The starting design is a nanobody that rests all three of its CDR loops against a YugN-like family protein from Brevibacillus.

Target sequence: MVIKETGIGSKEVLLADLDHIMSELGFVRWAWDYNHATYDCKFDDKNSTYYLRVQANAVEGKLEDPHTLLQLEEPYMGKQVFPHGLDYDAPIPDAVVQAARRKLQVLSDKLQQLADKTGVH

Starting design: QLQLVESGGGLVQAGGSMRLSCAASGFTYIDQYGWHRQAPGKQRELVAKIIGGSPTYDDSVKGRFTISRDNTKNTVYLQMNSLKVEDTAVYYCAALGYEGGILGFYWGQGTQVTVSS

Co-folded model of the target and the binder:
């Protein structure tokens, strides 16, 4: 499911700053090429595992440069299915969605605080 | 071997319609499909992507283009309506997926779309 109205979609941020913020919030950077990164956060509920994903795309430059400006996409969440990856159409418990939204609110607040300090929006 | 193959491109008059197809092979998991385009002298840009059943569009194509997928055929489509000369580009299929390992971002070879006035 795409998680809308988070304030995260279209935000711009430097790679070094995003890596720092995401690490503090428990995201792990996954699958990317030189222009794309995906940040994943695991949520467990009973016998099921869910992942929250935030994709970041280079506006200009490459992910090997910590000063590369990234643009974020709207976050999305899926249920882990064995043995495969994620089912984005599977129902997600309300408690898990709310936990994900709380984490995204902290992310949004940190991105806004950084934008106010540096002028990057 | 992981592969994406586009088809359906060609010449069309402004105001016309065209449907692109992209067949994916060799993937055990596909996280998402995307359609990107590159006009002459410009950078490649995202046009549309689909995550599960949820499409997302660039503002320049909203209401005119529709991305869809058929999981039984491992195929993604781009229906392009009300085409403009500005839509002229090479269109690339993309997938974030893997074959038994680490997620990677994969590209097709591209298909030319030319919109004449």
């Amino acid at each position: 499911m795409v998680i809308k109205e988070t304030g995260i979609g279209s935000k711009e941020v430097l790679l070094a700053d995003l890596d720092h913020i995401m690490s503090e919030l428990g995201f792990v950077r996954w699958a990317w090429d030189y222009n794309h990164a995906t940040y994943d956060c695991k949520f467990d509920d009973k016998n099921s595992t869910y992942y929250l994903r935030v994709q970041a795309n280079a506006v200009e430059g490459k992910l090997e440069d910590p000063h590369t400006l990234l643009q974020l996409e709207e976050p999305y969440m899926g249920k882990q299915v064995f043995p495969h990856g994620l089912d984005y159409d599977a129902p997600i418990p309300d408690a898990v969605v709310q936990a994900a939204r709380r984490k995204l609110q902290v992310l949004s607040d940190k991105l806004q605080q950084l934008a106010d300090k540096t002028g990057v929006h | 071997q992981l592969q994406l193959v586009e088809s359906g491109g060609g010449l069309v008059q402004a105001g016309g319609s065209m449907r692109l197809s992209c067949a994916a092979s060799g993937f055990t998991y596909i996280d998402q499909y995307g359609w990107h385009r590159q006009a002459p002298g410009k950078q490649r840009e995202l046009v549309a992507k689909i995550i599960g059943g949820s499409p997302t569009y660039d503002d320049s194509v909203k209401g005119r283009f529709t991305i869809s997928r058929d999981n039984t055929k491992n195929t993604v489509y781009l229906q392009m309506n009300s085409l403009k000369v500005e839509d002229t580009a090479v269109y690339y299929c993309a997938a974030l997926g893997y074959e038994g390992g680490i997620l990677g971002f994969y590209w097709g070879q591209g298909t030319q779309v030319t919109v004449s006035s």

All structures and binding outcomes here are computed, and none is measured. Numbering runs sequentially along each chain, not by an antibody scheme.

In the binder's CDR1, Tyr29 lies against target Gly85 and Leu86, Asp31 forms a salt bridge with target Arg53, and Gln32 hydrogen-bonds to target Gln55 and Tyr76. In CDR2, Lys49 pairs with target Glu73, while Ile51 packs against target Tyr76 and Tyr88. In CDR3, Phe105 leans on target His36.

Does mutating binder Phe105 to Thr weaken or strengthen the association?

Result: It is predicted to weaken it greatly. The aromatic ring lies against target His36, and with threonine the binder has no reliable placement. A short, branched side chain probably cannot replace that broad surface.

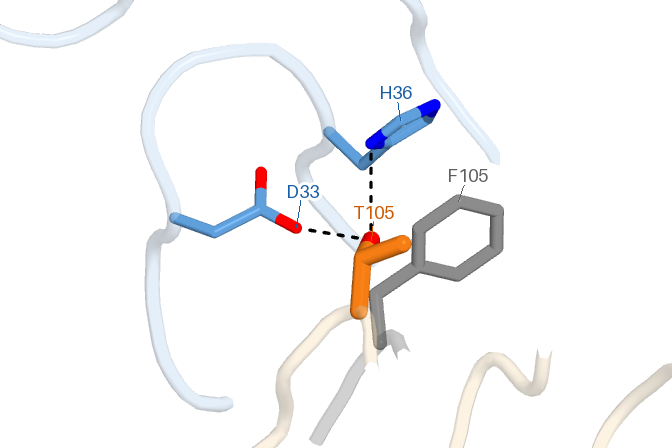
Phe105 to Thr near target Asp33 and His36, with the old side chain gray, the new one orange and target residues blue. Only one of the repeated predictions is pictured each time, with dashes for its possible hydrogen bonds; the text follows the consensus of the predictions, so the two can differ.

Would Phe105 to Asp hurt how the binder sticks?

Result: Yes, it is predicted to hurt badly. A small, charged group replaces the ring beside target His36, and the pose becomes uncertain, again suggesting that the packing matters.

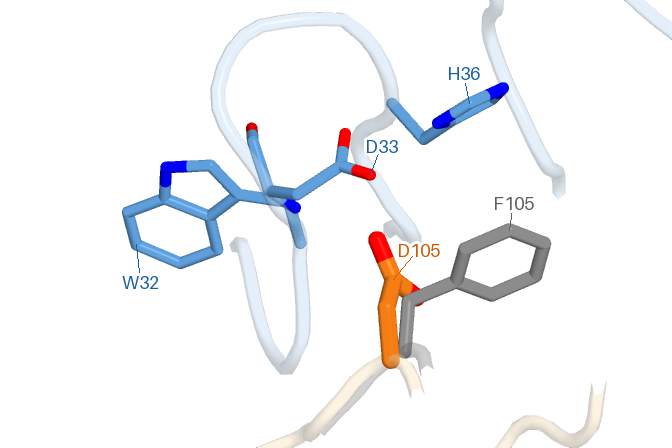
Phe105 to Asp, laid onto the earlier design's pose, with target Trp32, Asp33 and His36.

Is Asp31 to Val harmful or helpful?

Result: Very harmful, by prediction. Aspartate pairs with target Arg53 and hydrogen-bonds to target Tyr88. Valine can do neither, which may explain why this candidate finds no convincing pose. The starting design remains the best design so far.

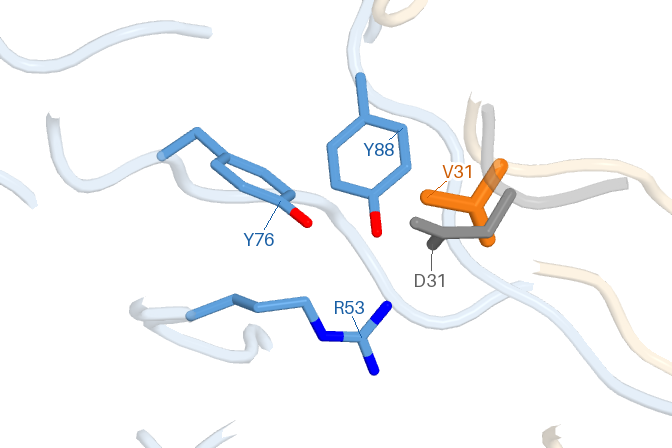
Asp31 to Val beside target Arg53, Tyr76 and Tyr88.

Taken together, are Thr28 to Ser, Gly53 to Ser and Thr56 to Ile affinity-enhancing, affinity-reducing or affinity-neutral?

Result: Affinity-enhancing in the model, and all three are carried forward. Binder Ser53 keeps glycine's backbone hydrogen bond to target Asp89 and adds one through its hydroxyl. Ile56 finds a hydrophobic partner in target Val2, where threonine had no lasting contact, while position 28 gives up a faint touch on target His84. Elsewhere, binder Gln43 gains a bond to the backbone of target Val59, and Gln32 loses its bond to target Gln55. No single mutation can be credited.

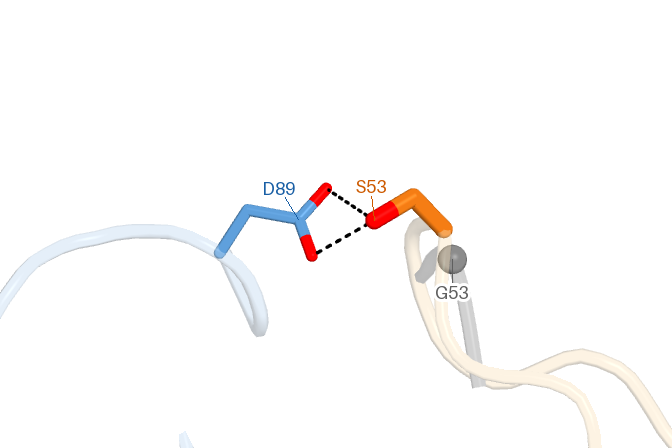
Gly53 to Ser beside target Asp89.

Would Tyr29 to Thr tighten or loosen the grip on the target?

Result: It is expected to tighten it, and Thr29 is kept. Tyrosine packs against target Gly85 and bonds to the backbone of target Leu86, whereas threonine only grazes target His84. However, binder Ser28 now hydrogen-bonds to that histidine, so the smaller residue may let CDR1 settle more favorably.

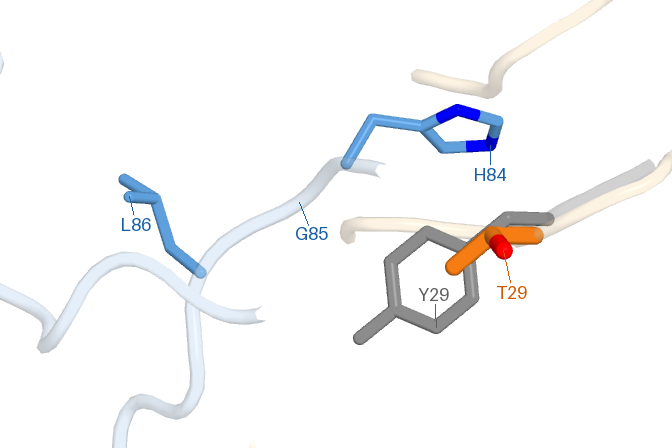
Tyr29 to Thr near target His84, Gly85 and Leu86.

Does combining Thr29 to Gln, Lys49 to His and Leu103 to Ile weaken or strengthen the association?

Result: It sharply weakens the computed association, leaving no dependable pose. Lys49 had bonded to target Gln55 and Glu73, and Leu103 in CDR3 had packed against target Trp30 and Ala31. The shorter, mostly neutral histidine could forfeit the salt bridge, but the three effects are entangled.

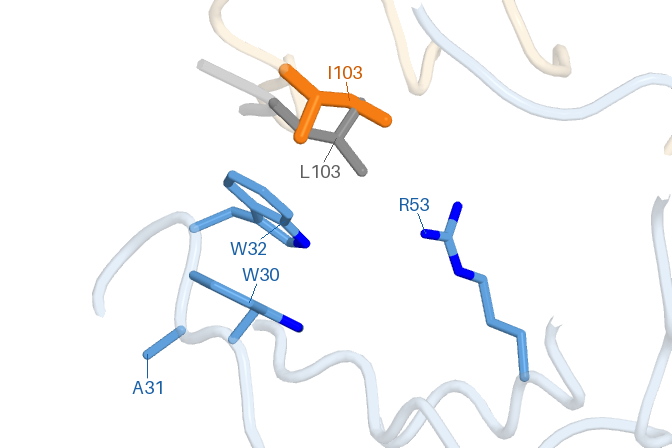
Leu103 to Ile among target Trp30, Ala31, Trp32 and Arg53.

Would Phe105 to Thr hurt binding when made in the best design so far?

Result: Yes, the predicted loss is large here too. The ring now lies across a broad target patch that includes Trp32, Asp33, His36 and Thr38. Threonine merely brushes Asp33, apparently too small to cover that surface.

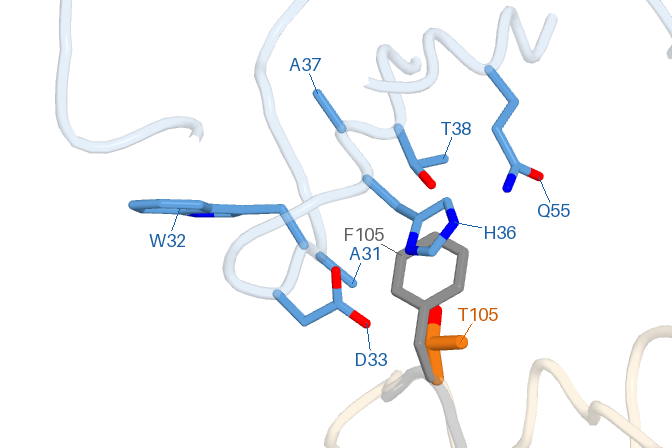
Phe105 to Thr with target Ala31, Trp32, Asp33, His36, Ala37, Thr38 and Gln55.

Is Thr29 to Gln, on its own, harmful or helpful?

Result: Neither, apparently, as predicted binding is about the same and Thr29 stays. Threonine skims target His84, and glutamine just as lightly skims target Val81 and His84 through Leu86. This points to position 49, position 103 or both as the trouble in the earlier combination.

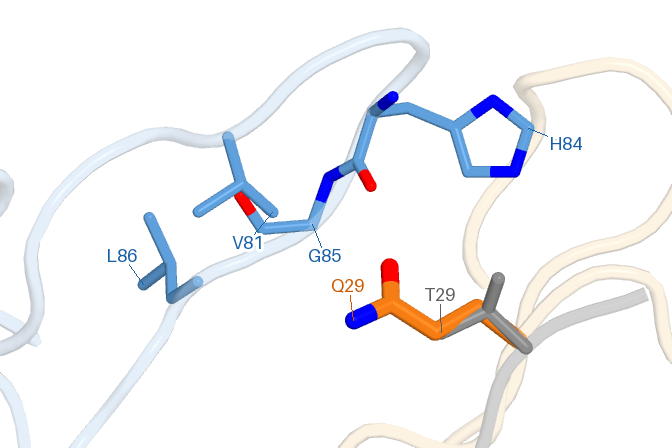
Thr29 to Gln near target Val81, His84, Gly85 and Leu86.

Is Lys49 to Gln affinity-enhancing, affinity-reducing or affinity-neutral?

Result: Strongly affinity-reducing, as modelled. Glutamine still hydrogen-bonds to target Glu73, but the salt bridge and the bond to target Gln55 are gone, and binder Phe105 loses part of its packing. A neutral polar group seems a poor substitute for the positive charge.

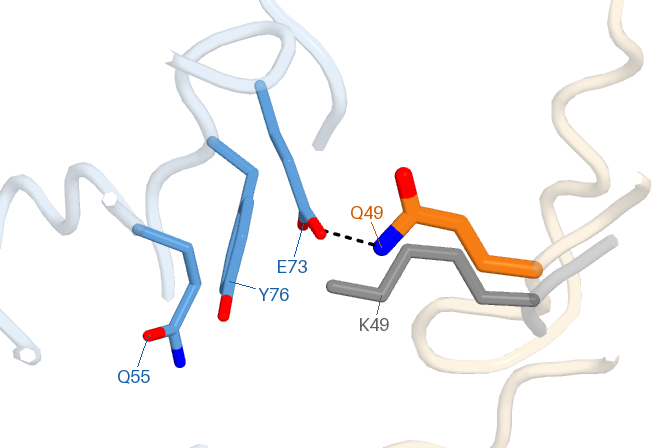
Lys49 to Gln beside target Gln55, Glu73 and Tyr76.

Would Ile51 to Leu, Ser53 to Arg and Tyr98 to Leu together tighten or loosen the grip?

Result: Loosen it, according to the prediction. Leu51 keeps the packing against target Tyr76 and Tyr88, and the new arginine forms a salt bridge with target Asp89. In CDR3, however, position 98 leaves target His84 and Gly85 for Phe82, while binder Ser28 and Lys49 lose their hydrogen bonds to target His84 and Gln55. An added salt bridge does not guarantee a better candidate.

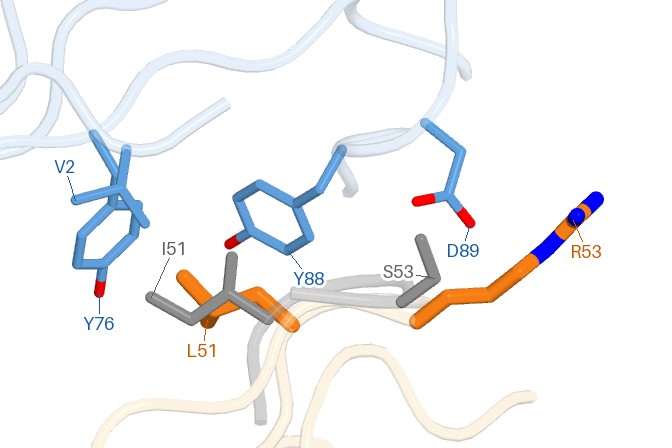
Ile51 to Leu and Ser53 to Arg with target Val2, Tyr76, Tyr88 and Asp89.

Does Tyr98 to Phe weaken or strengthen the association?

Result: It weakens the modelled association. The ring still meets target His84 and Gly85, but binder Ser28 loses its bond to that histidine and Leu103 leaves target Trp30 and Ala31, although Leu96 gains target Trp32. The hydroxyl may help position the loops, but its direct contacts do not explain the loss.

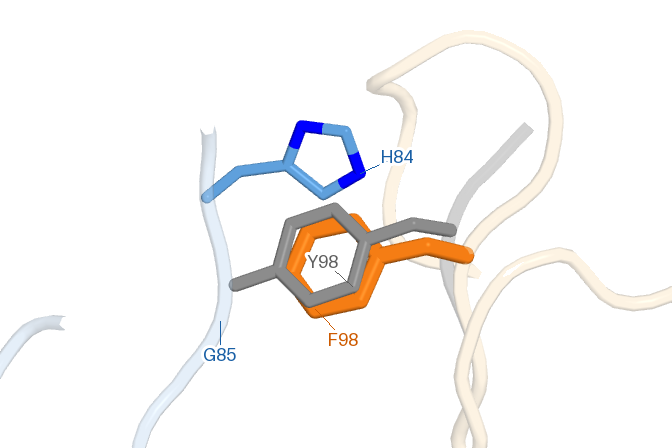
Tyr98 to Phe beside target His84 and Gly85.

Would Asp31 to Ser hurt how the binder sticks?

Result: Yes, it is expected to hurt severely, and the binder's placement becomes unclear. Serine can hydrogen-bond, but it lacks the reach and charge that aspartate offers target Arg53, so polarity alone seems insufficient.

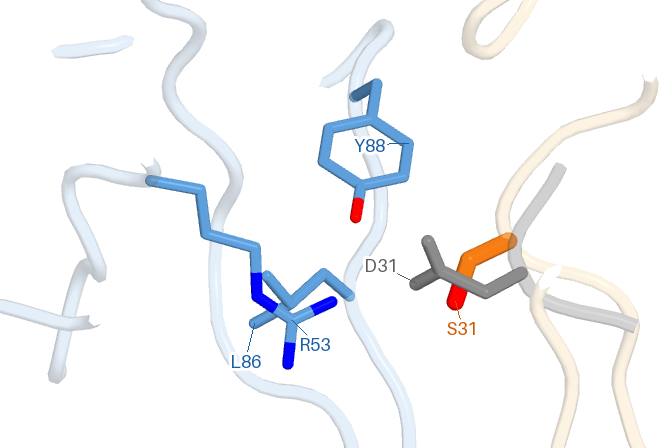
Asp31 to Ser near target Arg53, Leu86 and Tyr88.

Is Asp31 to Asn harmful or helpful?

Result: Very harmful in the model, with no trustworthy pose. Asparagine nearly matches aspartate in shape but is neutral. Alongside valine and serine, it suggests that the charge facing target Arg53 is what counts.

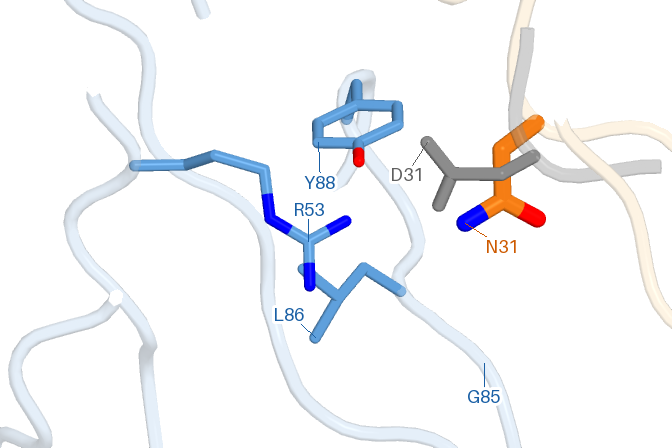
Asp31 to Asn with target Arg53, Gly85, Leu86 and Tyr88.

Do Ser28 to His, Lys49 to Met and Gly52 to Ile together enhance affinity, reduce it or leave it alone?

Result: They greatly reduce predicted affinity, and no clear pose emerges. Methionine cannot form lysine's salt bridge with target Glu73, histidine replaces the serine bonded to target His84, and isoleucine adds bulk where glycine skirts target Tyr88 and Asp89. Any of these could contribute.

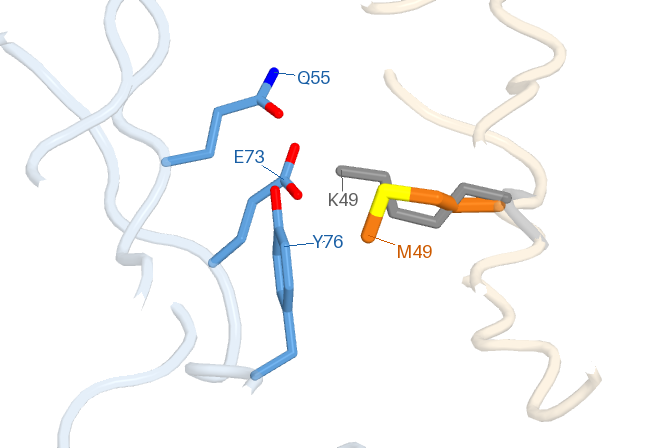
Lys49 to Met, laid onto the earlier design's pose, with target Gln55, Glu73 and Tyr76.

Would Gly52 to Ser, Tyr98 to Met and Phe105 to Tyr tighten or loosen the grip?

Result: They loosen the predicted grip greatly, leaving the pose in doubt. Position 98 loses the ring that lay on target His84 and Gly85, position 105 brings a hydroxyl to the patch around target His36, and position 52 gains a side chain. Their separate costs are unknown.

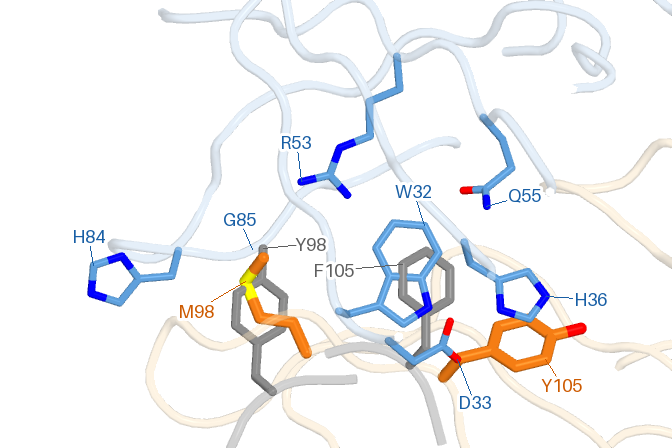
Phe105 to Tyr and Tyr98 to Met with target residues including Trp32, His36, His84 and Gly85.

Does combining Ser53 to Gly, Tyr98 to Arg and Phe105 to Pro weaken or strengthen the association?

Result: The computed association is far weaker, with no settled placement. The hydroxyl bonded to target Asp89 disappears along with the rings facing target His84 and His36. Proline may also distort CDR3.

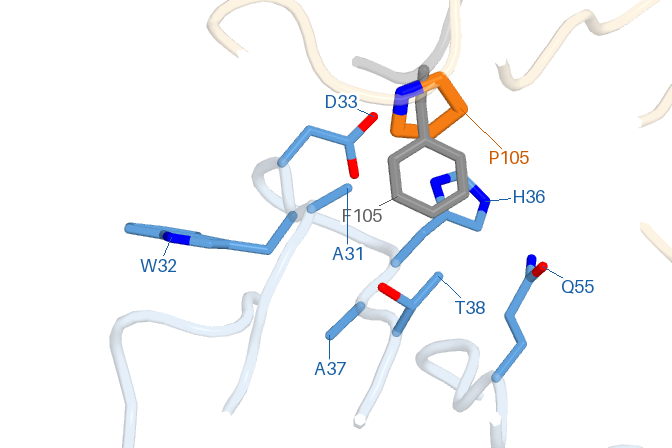
Phe105 to Pro, laid onto the earlier design's pose, with target residues including Trp32, Asp33, His36 and Thr38.

Would Gly52 to Tyr, Ser53 to Tyr and Tyr98 to Thr hurt how the binder sticks?

Result: Yes, heavily, by prediction. Two large rings may crowd CDR2 near target Tyr88 and Asp89, while threonine offers target His84 and Gly85 less surface than tyrosine. Without a credible pose, both explanations are tentative.

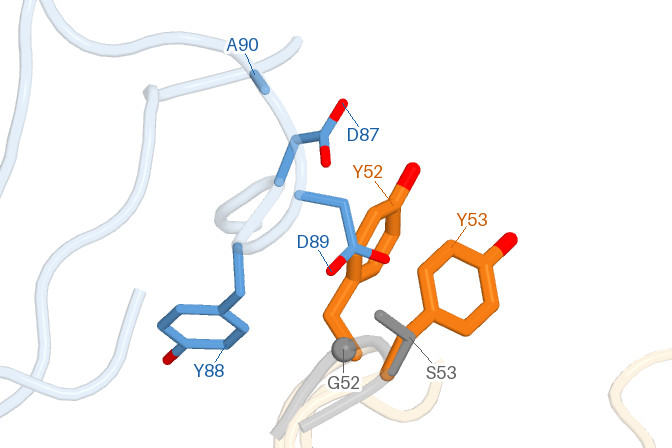
Gly52 to Tyr and Ser53 to Tyr, laid onto the earlier design's pose, with target Asp87, Tyr88, Asp89 and Ala90.

Is Gln32 to Asp harmful or helpful?

Result: Helpful, the model indicates, and Asp32 is kept. Glutamine hydrogen-bonds to target Tyr76, whereas aspartate engages both Tyr76 and Tyr88, plausibly because a carboxylate readily accepts bonds from tyrosine hydroxyls. Binder Asp31 trades its bond to target Tyr88 for one to the backbone of target Leu86. Framework Leu46 meets target Glu73, though binder Phe105 sheds some packing.

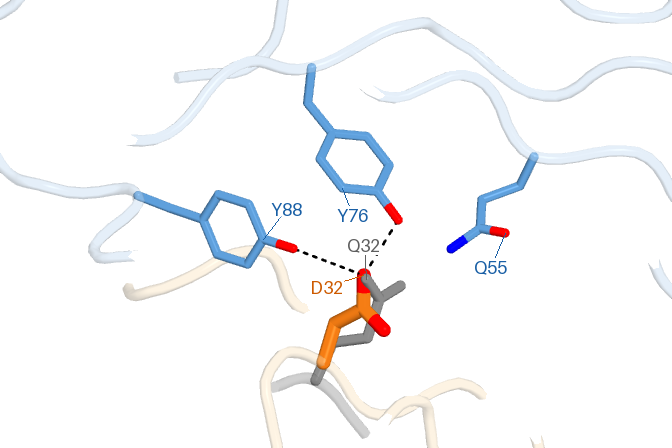
Gln32 to Asp beside target Gln55, Tyr76 and Tyr88.

As a set, are Thr29 to Tyr, Asp32 to Leu and Tyr98 to Leu affinity-enhancing, affinity-reducing or affinity-neutral?

Result: Strongly affinity-reducing, by prediction. Tyr29 packs along target His84 through Leu86, but Leu32 cannot hydrogen-bond to target Tyr76 or Tyr88, and Leu98 loses steady contact with the target. Binder Ser28 also loses its bond to target His84. The losses appear to outweigh the new packing.

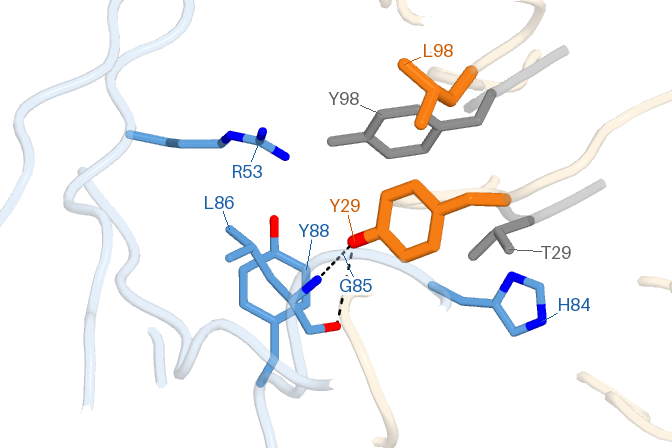
Thr29 to Tyr and Tyr98 to Leu with target Arg53, His84, Gly85, Leu86 and Tyr88.

The best design overall carries Thr28 to Ser, Tyr29 to Thr, Gln32 to Asp, Gly53 to Ser and Thr56 to Ile. It is predicted to bind far better than the start, with a confidently modelled interface.

Final design: QLQLVESGGGLVQAGGSMRLSCAASGFSTIDDYGWHRQAPGKQRELVAKIIGSSPIYDDSVKGRFTISRDNTKNTVYLQMNSLKVEDTAVYYCAALGYEGGILGFYWGQGTQVTVSS

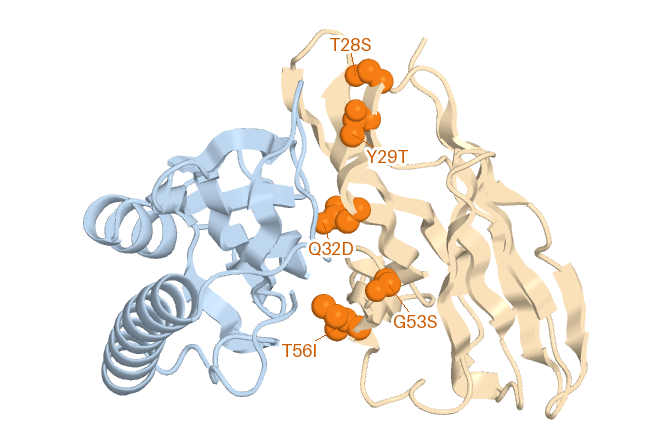
The whole final complex, with the target pale blue, the binder pale orange and side chains that differ from the start as orange spheres.

Against this target, the predictions favor matched charges: aspartate at binder position 31 for target Arg53, and lysine at 49 for target Glu73. They also favor aspartate at 32 to accept hydrogen bonds from target Tyr76 and Tyr88. In CDR3 they prefer aromatic packing, with phenylalanine at 105 against target His36 and tyrosine at 98 against target His84 and Gly85.

Around that core, threonine fares better than tyrosine at binder position 29, and glutamine does about as well as threonine. Ser28, Ser53 and Ile56 are favored as a group, ultimately meeting target His84, Asp89 and Val2 respectively, while Ile51 supplies hydrophobic packing against the target's two tyrosines.

The predictions argue against neutralizing binder position 31 or 49, putting a small polar residue at 105, or removing even the hydroxyl of Tyr98. Enlarging Gly52 also looks risky, although that evidence comes only from candidates with several mutations.